# Side-chain swaps in a minibinder for a Monilinia SUI1 domain-containing protein

The target is an SUI1 domain-containing protein from Monilinia.

Target sequence: MLPPIKMEQVENLKTVDPFADAGDVDLKSTNKIHIRSQQVSGPTKRDKEGNVKPRLVTTISGLPDRFDKKKILQFIKKKLACAGTIINDETWGEVIQLQGDLREEVQDFVSDRNGLELSRDLIVLH

Starting binder: NMLSYLMNMPIYYALSDLLFDIMDFMKDNADELSPEQQRMLKKMVHEVDDMQDRVKEILEEQEAAMAAQ

Folding the sequences together gives this model.
């Protein structure tokens, strides 16, 4: 599997330079799209059985820079009837954060023909 | 202290809690809600989320102003 990303010559939007491996050059944000569920702080809620009900968010990081994250966020909010915002991360830059555990819904959106039309092979669910 | 209170503004967190409650209600009662009721609740989610965006902008401006003292 070493060369397949480097061999996407049909989609000539991204050129991989074989010489660029000399430094700490990490193209992580252009290689994989990470969709995570994370527990966040908030008032403690409990279900009917007394178990703690975790407050979850979904984050989307690694979207290629050509995508307008604000427009994507607005589209997702409308399509999924959810709340969300843009956060800034030192590693990933602008990251989309949605309220709730929406990992599967986001994966479907990212790969859908009416969404971002990206390959599911680029998506890492956490 | 007053600065700490402003940075953890209760309105922001109250709106977040309301959003979780509305979305949980829609999920828990999906089979019992009419299409019109679902449409109304989705609209409410959108409106409360917009309010939270405005509150977030205010907090960020206050943080930037305090950092620029």
């Amino acid at each position: 599997m070493l060369p397949p990303i480097k061999m996407e010559q049909v989609e000539n939007l991204k050129t991989v330079d074989p010489f660029a491996d000399a430094g700490d050059v990490d193209l992580k944000s252009t290689n994989k799209i990470h969709i995570r569920s994370q527990q966040v702080s908030g008032p403690t809620k409990r279900d009917k059985e007394g178990n703690v009900k975790p407050r979850l968010v979904t984050t989307i990081s690694g979207l290629p820079d050509r995508f307008d994250k604000k427009k994507i966020l607005q589209f997702i909010k409308k399509k999924l009837a959810c709340a969300g915002t843009i956060i800034n991360d030192e590693t990933w830059g602008e990251v989309i954060q949605l309220q709730g555990d929406l990992r599967e819904e986001v994966q479907d959106f990212v790969s859908d023909r009416n969404g971002l039309e990206l390959s599911r092979d680029l998506i890492v669910l956490h | 202290n007053m600065l700490s209170y402003l940075m953890n503004m209760p309105i922001y967190y109250a709106l977040s809690d309301l959003l979780f409650d509305i979305m949980d209600f829609m999920k828990d009662n999906a089979d019992e809600l009419s299409p019109e009721q679902q449409r109304m609740l989705k609209k409410m989610v959108h409106e409360v989320d917009d309010m939270q965006d405005r509150v977030k902008e205010i907090l960020e401006e206050q943080e930037a102003a305090m950092a620029a003292q």

All structures and binding outcomes here are computed predictions, not measurements.

## Leu19Ala

Does Leu19Ala make this a weaker binder of the target? Not weaker; it is predicted to be stronger, and the mutant becomes the reference, the design to build on and compare against.

Leu19, in the binder's second helix, rests against target Ala83 and Gln99, which alanine only grazes. Elsewhere, binder Phe20 reaches target Leu13, Asp21 gains a salt bridge to target Arg55, and Gln52 hydrogen-bonds to target Gln99. Removing bulk may let the helices settle more favorably.

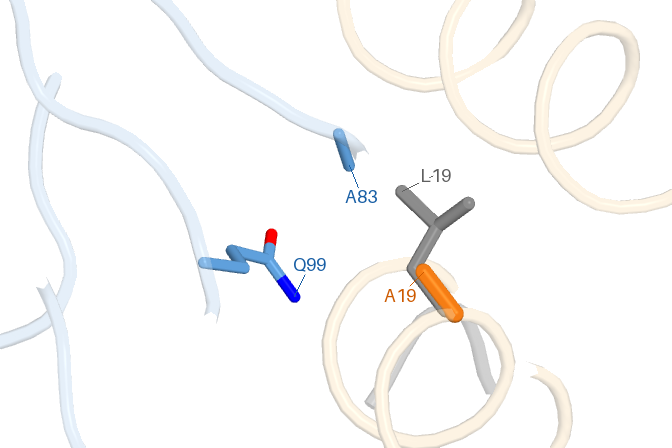
Leu19Ala near target Ala83 and Gln99, with the old binder laid onto the new pose, the old side chain gray, the new one orange and target residues blue. Only one of the repeated predictions is pictured each time, with dashes for its possible hydrogen bonds; a bond that most other predictions lack is treated as absent in the text.

## Tyr12Phe and Met23Phe

What do Tyr12Phe and Met23Phe do to predicted binding? Decline, and a steep one, so the reference stays.

Both sit in the second helix. Tyr12 hydrogen-bonds to the backbone of target Glu11, and Met23 lies against target Cys82 and Gln99. The mutant cannot be placed reliably. Losing a hydroxyl or replacing a flexible chain with a rigid ring could each be responsible.

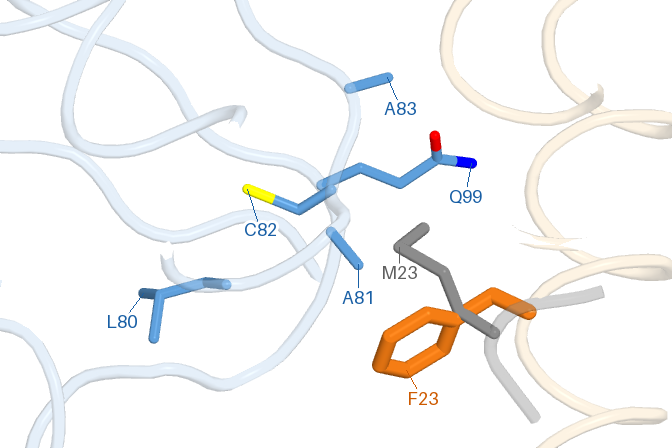
Met23Phe beside target Leu80, Ala81, Cys82, Ala83 and Gln99.

## Ala19Ser and Glu63Gln

Should a mutant with Ala19Ser and Glu63Gln bind worse than the reference? No, it is expected to bind about the same, and it is not kept.

Serine brushes target Ala83 and Gln99 just as alanine does, suggesting that small size suits position 19. In the third helix, Glu63 touches target Val10; glutamine lets go at no apparent cost.

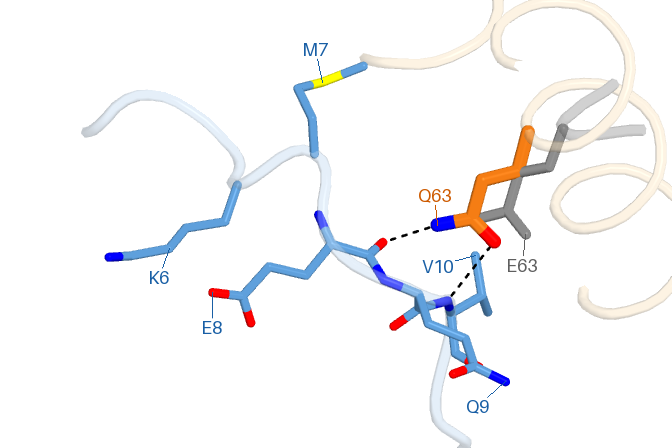
Glu63Gln near the target stretch from Lys6 to Val10.

## Tyr13Met, Asp24Asn, Lys56His and Glu60Ser

How do Tyr13Met, Asp24Asn, Lys56His and Glu60Ser alter recognition of the target? Predicted recognition worsens sharply, and the swaps are dropped.

No dependable complex emerges. In the reference, Asp24 forms a salt bridge with target Lys53, while binder Lys56 touches target Glu11 and hydrogen-bonds to Thr85 and the Ile86 backbone. Neutralizing one and shortening the other plausibly outweighs any relief of the repulsion between binder Glu60 and target Glu11. Binder Tyr13 only skims target Asn12 and Leu13.

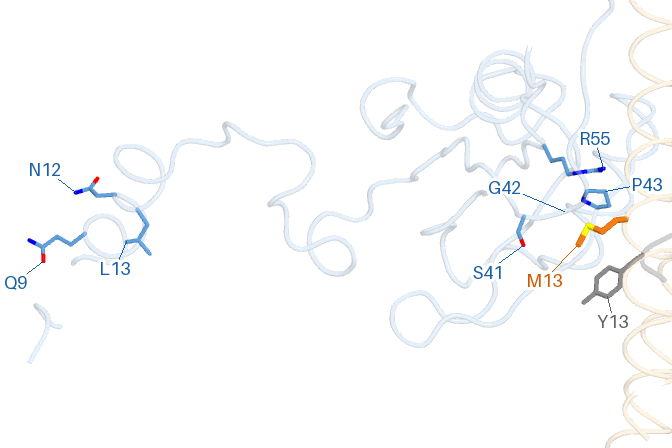
Tyr13Met near target Asn12, Leu13, Pro43 and Arg55.

## Phe20Tyr and Leu59Lys

How do Phe20Tyr and Leu59Lys rate as modifications? Beneficial, by the prediction, and this mutant becomes the reference.

The second-helix ring stays against target Arg55, Leu56 and Gln99, leaves Leu13, and gains a hydrogen bond to the Leu56 backbone, a natural partner for a hydroxyl. Position 59 trades contact with target Val10 for a faint touch of Glu8, and binder Asp21 loses its bridge to target Arg55. The new bond is an appealing explanation, but the swaps are not separated.

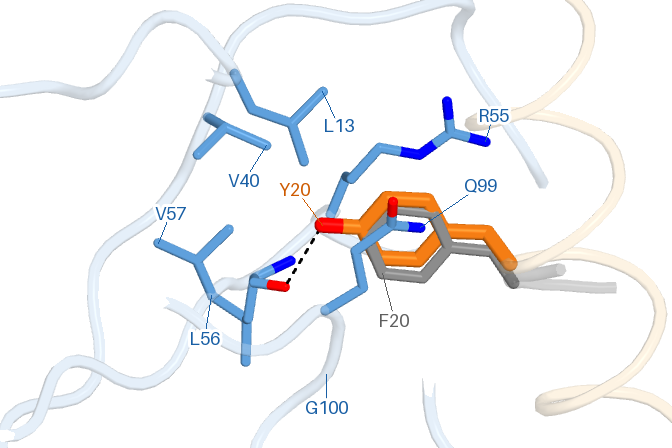
Phe20Tyr among target Val40, Arg55, Leu56, Val57 and Gln99.

## Asp17Met, Tyr20Arg, Glu32Ile and Lys42Trp

Do Asp17Met, Tyr20Arg, Glu32Ile and Lys42Trp weaken the binder? Yes, it is predicted to be far weaker, so none is kept.

The mutant's position on the target is uncertain. Methionine cannot replace Asp17's salt bridges to target Lys45 and Arg55, and arginine puts positive charge where the ring meets Arg55. Tryptophan adds bulk where binder Lys42 touches target Ala81, while binder Glu32 has no lasting partner. The charge changes are the likeliest culprits.

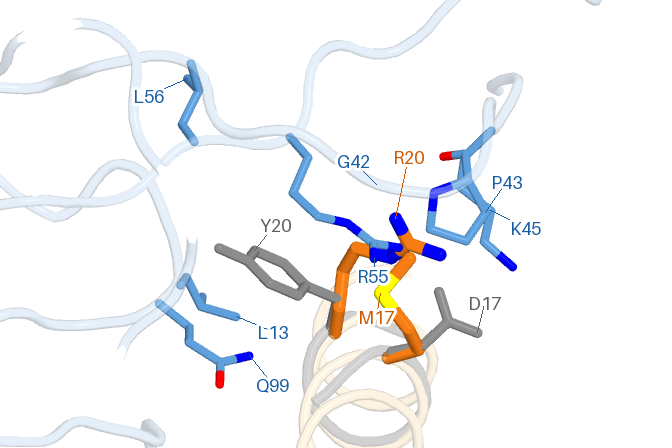
Tyr20Arg and Asp17Met, laid onto the earlier design's pose, near target Lys45, Arg55, Leu56 and Gln99.

## Met23Arg

What verdict describes the predicted effect of Met23Arg? Decline. The reference stands.

Arginine keeps methionine's contact with target Cys82, leaves Gln99, and hydrogen-bonds to the backbone of Leu80 and Ala81. The binder repositions: Asp17 meets target Pro43, Tyr20 makes a backbone hydrogen bond with target Gln99, and Asp21 bridges to target Arg55. However, the links from binder Asp17 to target Lys45 and from binder Gln52 to target Gln99 break. In this setting, the gains apparently do not pay for the rearrangement.

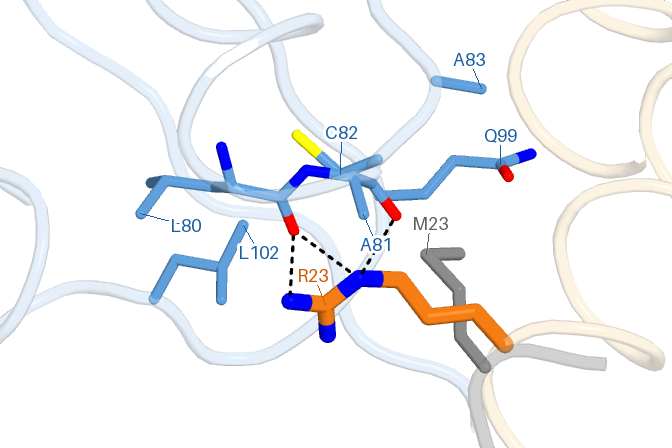
Met23Arg beside target Leu80, Ala81, Cys82 and Gln99.

## Tyr12Trp, Tyr13Phe, Tyr20Lys and Asp49Ser

Would Tyr12Trp, Tyr13Phe, Tyr20Lys and Asp49Ser bind worse than the reference? Yes, far worse in the prediction, and the mutant is set aside.

The binder sits differently. Trp12 grazes target Gln97, and residue 13 moves from target Ile5 to Ser41, Gly42, Pro43 and Arg55. Lys20 touches target Gln99 and Gly100 but abandons Arg55 and Leu56. In the third helix, Ser49 reduces a salt bridge with target Lys77 to a hydrogen bond, and binder Asp53 loses its own bridge to that lysine. Binder Ser16 and Gln52 each lose a bond to target Gln99. Removal of the ring at 20 is a reasonable suspect.

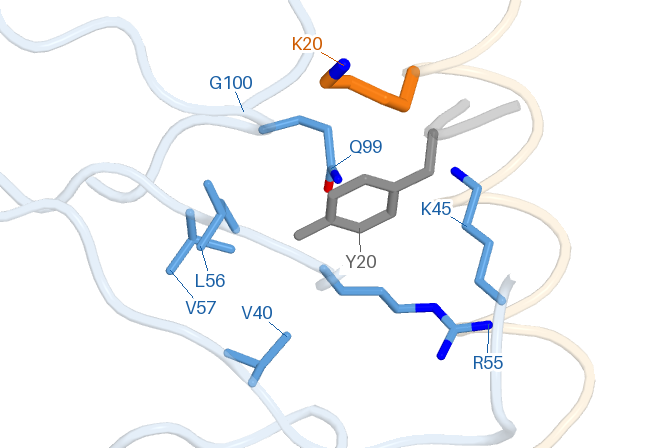
Tyr20Lys near target Arg55, Leu56, Gln99 and Gly100.

## Asp17Asn and Met26Ile

What happens to recognition with Asp17Asn and Met26Ile? It is predicted to worsen, leaving the reference in place.

Asp17 pairs with target Lys45 and Arg55, whereas neutral asparagine keeps only a hydrogen bond to Arg55, and the binder moves. Neither residue at 26 holds the target. The charge may matter while it also engages Lys45, or the branched isoleucine may disturb the second helix.

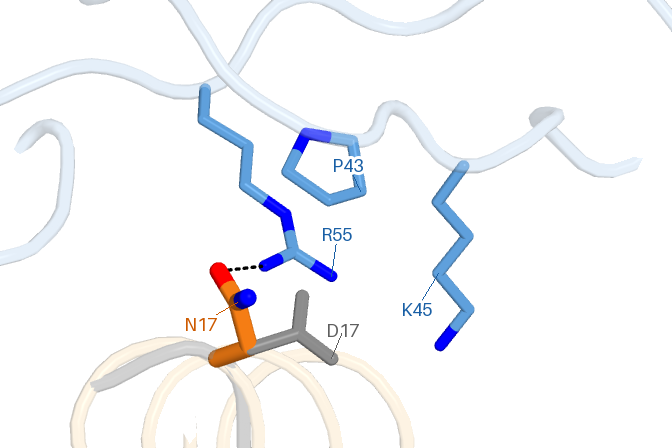
Asp17Asn with target Pro43, Lys45 and Arg55.

## Asp21Trp

How would you rate Asp21Trp? Very harmful to predicted binding, so it is discarded.

Asp21, in the second helix, forms a salt bridge with Lys45 in a target loop. With tryptophan, no convincing arrangement is found. This lone swap suggests that the site needs a small or acidic side chain, though it cannot distinguish lost charge from added bulk.

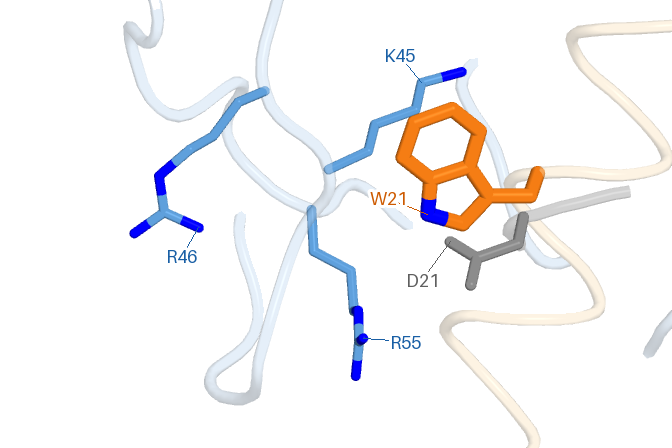
Asp21Trp near target Lys45, Arg46 and Arg55.

## Tyr13His, Met23Ser, Lys27Gln and Lys56Glu

Is the binder weaker with Tyr13His, Met23Ser, Lys27Gln and Lys56Glu? Yes, it is predicted to be much weaker, and the reference is retained.

The modelled complex is unreliable. Serine is probably too short to cover target Cys82 and Gln99 as Met23 does, and glutamate reverses the charge of binder Lys56, which hydrogen-bonds to target Thr85. In the reference, Tyr13 touches target Ile5 and Lys27 is unengaged. No single swap can be blamed.

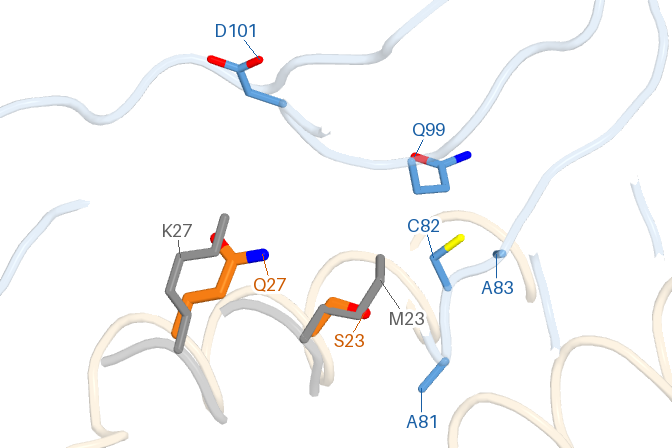
Met23Ser and Lys27Gln near target Ala81, Cys82, Gln99 and Asp101.

## Pro10Ala, Tyr20Arg, Met23Lys and Glu63Arg

Which word sums up Pro10Ala, Tyr20Arg, Met23Lys and Glu63Arg? Decline, a large one in predicted binding. The mutant is dropped.

No trustworthy binding mode appears. The binder's loop residue Pro10 and third-helix Glu63 have no stable target contacts to lose. Suspicion therefore falls on removing the ring beside target Arg55 and the methionine against Cys82, while adding positive charge opposite an already basic surface.

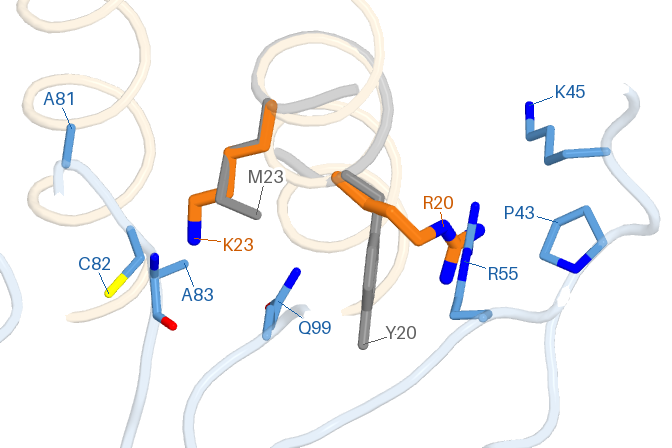
Tyr20Arg and Met23Lys, laid onto the earlier design's pose, near target Arg55, Cys82 and Gln99.

## Asp17Asn, Tyr20Thr, Lys27Arg and Gln52Glu

Should we expect Asp17Asn, Tyr20Thr, Lys27Arg and Gln52Glu to bind worse than the reference? Yes, far worse, so they are not adopted.

The mutant cannot be positioned with confidence. Threonine is too short to mimic Tyr20 across target Arg55, Leu56 and Gln99. Asn17 cannot form aspartate's salt bridges, and Glu52 puts charge where glutamine bonds to target Gln99. Binder Lys27 has no partner. A missing ring at 20 again accompanies a steep fall, though never in isolation.

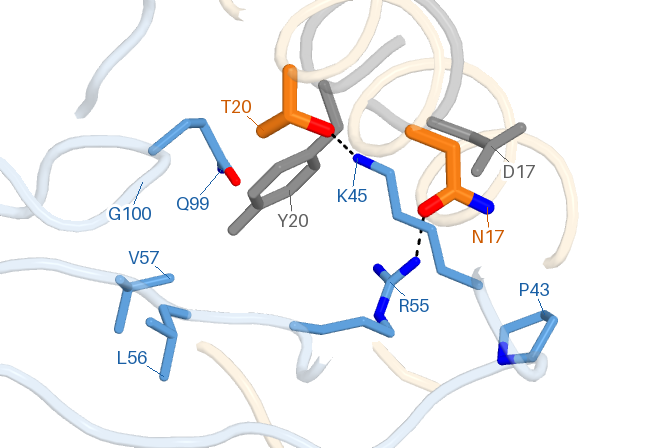
Tyr20Thr and Asp17Asn near target Lys45, Arg55, Leu56 and Gln99.

## Tyr20Phe, Lys42Arg, Gln52Met and Lys59Leu

How is recognition affected by Tyr20Phe, Lys42Arg, Gln52Met and Lys59Leu? It is predicted to be about unchanged, and the reference stays.

Phe20 keeps the ring's contacts but loses the bond to the target Leu56 backbone. Arg42 lies against target Ala81 as lysine does, Met52 brushes target Gln99 instead of bonding to it, and residue 59 leaves target Glu8. Two of these swaps undo an earlier gain, so the others may compensate. The ring seems more important than its hydroxyl.

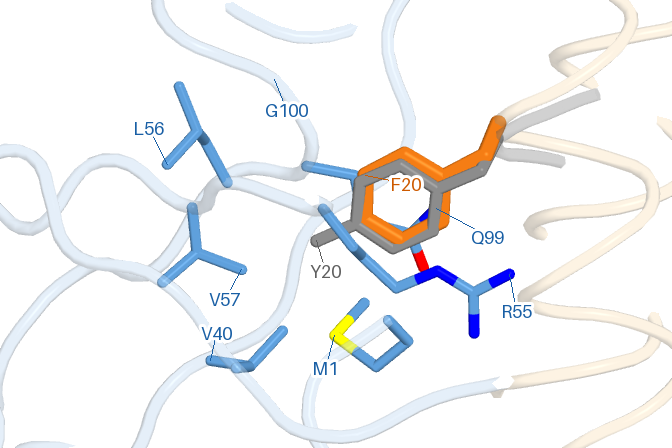
Tyr20Phe among target Val40, Arg55, Leu56 and Gln99.

## Ala19Glu, Asp21Asn, Asp49Lys and Lys59Tyr

What rating do Ala19Glu, Asp21Asn, Asp49Lys and Lys59Tyr earn? Strongly harmful, the prediction says, and none carries forward.

There is no credible complex to inspect. Lys49 would face target Lys77, turning attraction into repulsion. Asn21 forfeits the salt bridge to target Lys45, and Glu19 brings size and charge near target Ala83 and Gln99. Any of these could hurt, whereas binder Lys59 has only a glancing contact with target Glu8 to lose.

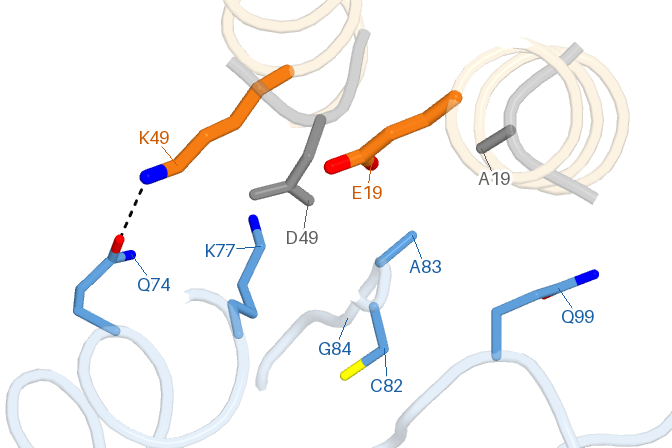
Asp49Lys and Ala19Glu near target Lys77, Ala83, Gly84 and Gln99.

## Met23Arg, Lys42Arg, His46Leu and Asp49Ser

Do Met23Arg, Lys42Arg, His46Leu and Asp49Ser make a weaker binder? Not weaker; it is predicted to be stronger, and it becomes the reference.

The binder reseats, with Arg23 bonding to the backbone of target Leu80 and Ala81 and touching Cys82. In the third helix, Arg42 stays against target Ala81. Residue 46 moves from target Lys78 and Ala81 to Lys77 and Lys78, whose hydrocarbon stems suit leucine. Ser49 hydrogen-bonds to target Lys77 and touches Ala83, giving up aspartate's salt bridge and its bond to the Gly84 backbone.

As with Met23Arg alone, Tyr20 gains a backbone bond with target Gln99, Asp17 releases target Lys45, and Gln52 releases target Gln99. Since that swap by itself lowers predicted binding, the third-helix changes probably accommodate or outweigh it.

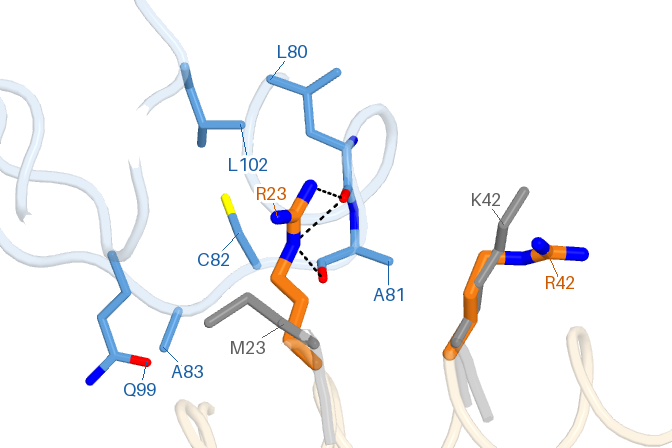
Met23Arg and Lys42Arg near target Leu80, Ala81, Cys82 and Ala83.

## Tyr13Gln and Gln52Met

What is the predicted consequence of Tyr13Gln and Gln52Met? Improvement. Both enter the reference.

Neither residue at 13 engages the target consistently. Gln52 only skims target Ala83, while methionine rests against it, a good nonpolar match. Binder Val45 and Leu46 also reach target Ala81, although Tyr20 loses its backbone bond with target Gln99. Snugger third-helix packing may explain the gain, but Gln13 could contribute.

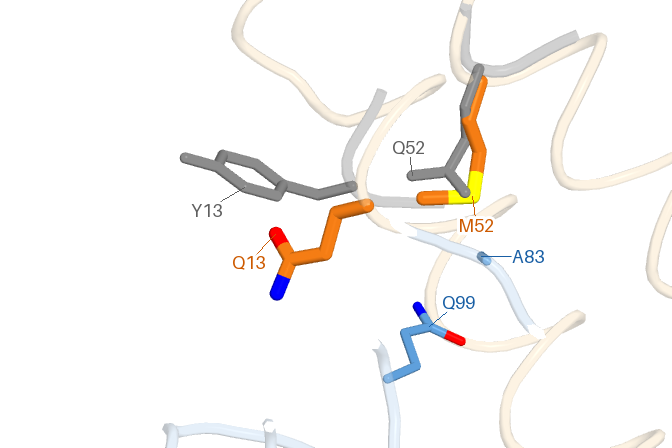
Gln52Met and Tyr13Gln, with target Ala83 and Gln99.

## Asp17Asn

Should Asp17Asn alone bind worse than the reference? No, it is expected to bind about the same, and aspartate is retained.

Asparagine still touches target Pro43 and replaces the salt bridge to Arg55 with a hydrogen bond. Binder Ser16 and Tyr20 gain backbone bonds with target Arg55 and Gln99, respectively. Now that position 17 no longer pairs with target Lys45, its charge appears dispensable.

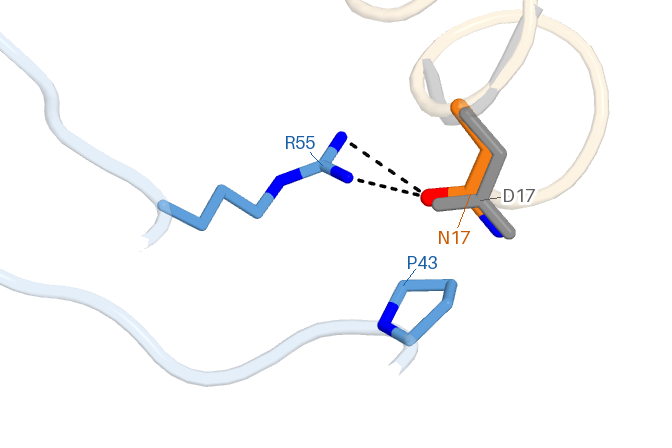
Asp17Asn with target Pro43 and Arg55.

## Asp17Asn and Arg54Glu

How do Asp17Asn and Arg54Glu alter recognition? Predicted recognition is essentially unchanged, so the reference stays.

Asn17 again touches target Pro43 and hydrogen-bonds to Arg55. Binder position 54, in the third helix, makes no sustained target contact with either charge, which probably explains why the reversal is tolerated.

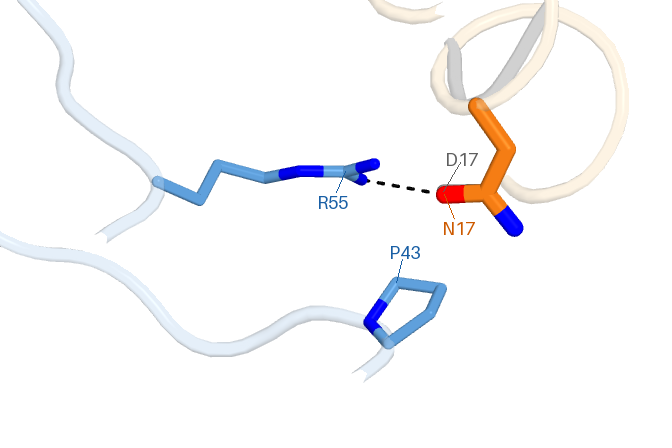
Asp17Asn beside target Pro43 and Arg55.

## What this target wants from a binder

The best design carries Tyr13Gln, Leu19Ala, Phe20Tyr, Met23Arg, Lys42Arg, His46Leu, Asp49Ser, Gln52Met and Leu59Lys. Its interface is modelled with confidence, and it is predicted to bind far better than the starting binder.

Final binder: NMLSYLMNMPIYQALSDLAYDIRDFMKDNADELSPEQQRMLRKMVLEVSDMMDRVKEIKEEQEAAMAAQ

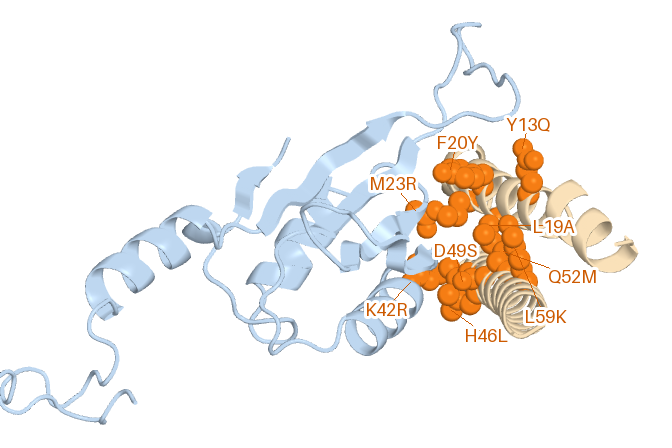
The whole final complex, with the target pale blue, the binder pale orange and side chains that differ from the start as orange spheres.

On the binder's second helix, the predictions favor an aromatic ring at 20 against target Arg55 and Gln99, a small residue at 19, and Ser16 bonding to target Gln99. Asp21 and Asp24 supply acidic partners for target Lys45 and Lys53. Position 17 accepts aspartate or, in the final setting, asparagine beside target Arg55. Arg23 reaches the backbone of target Leu80 and Ala81, but is favored only alongside the third-helix swaps.

On the third helix, they favor nonpolar Val45, Leu46 and Met52 over target Ala81, Cys82, Ala83 and the stems of Lys77 and Lys78. Polar residues complete the surface: Arg42 bonds to the target Lys79 backbone, Ser49 and Asp53 engage target Lys77, and Lys56 bonds to target Thr85 and the Ile86 backbone.

The clearest thing to avoid is tryptophan in place of Asp21. With less certainty, because the swaps come in groups, the predictions also disfavor losing the ring at 20, neutralizing Asp24, replacing binder Lys56, or setting positive charge directly against the target's lysines and arginines.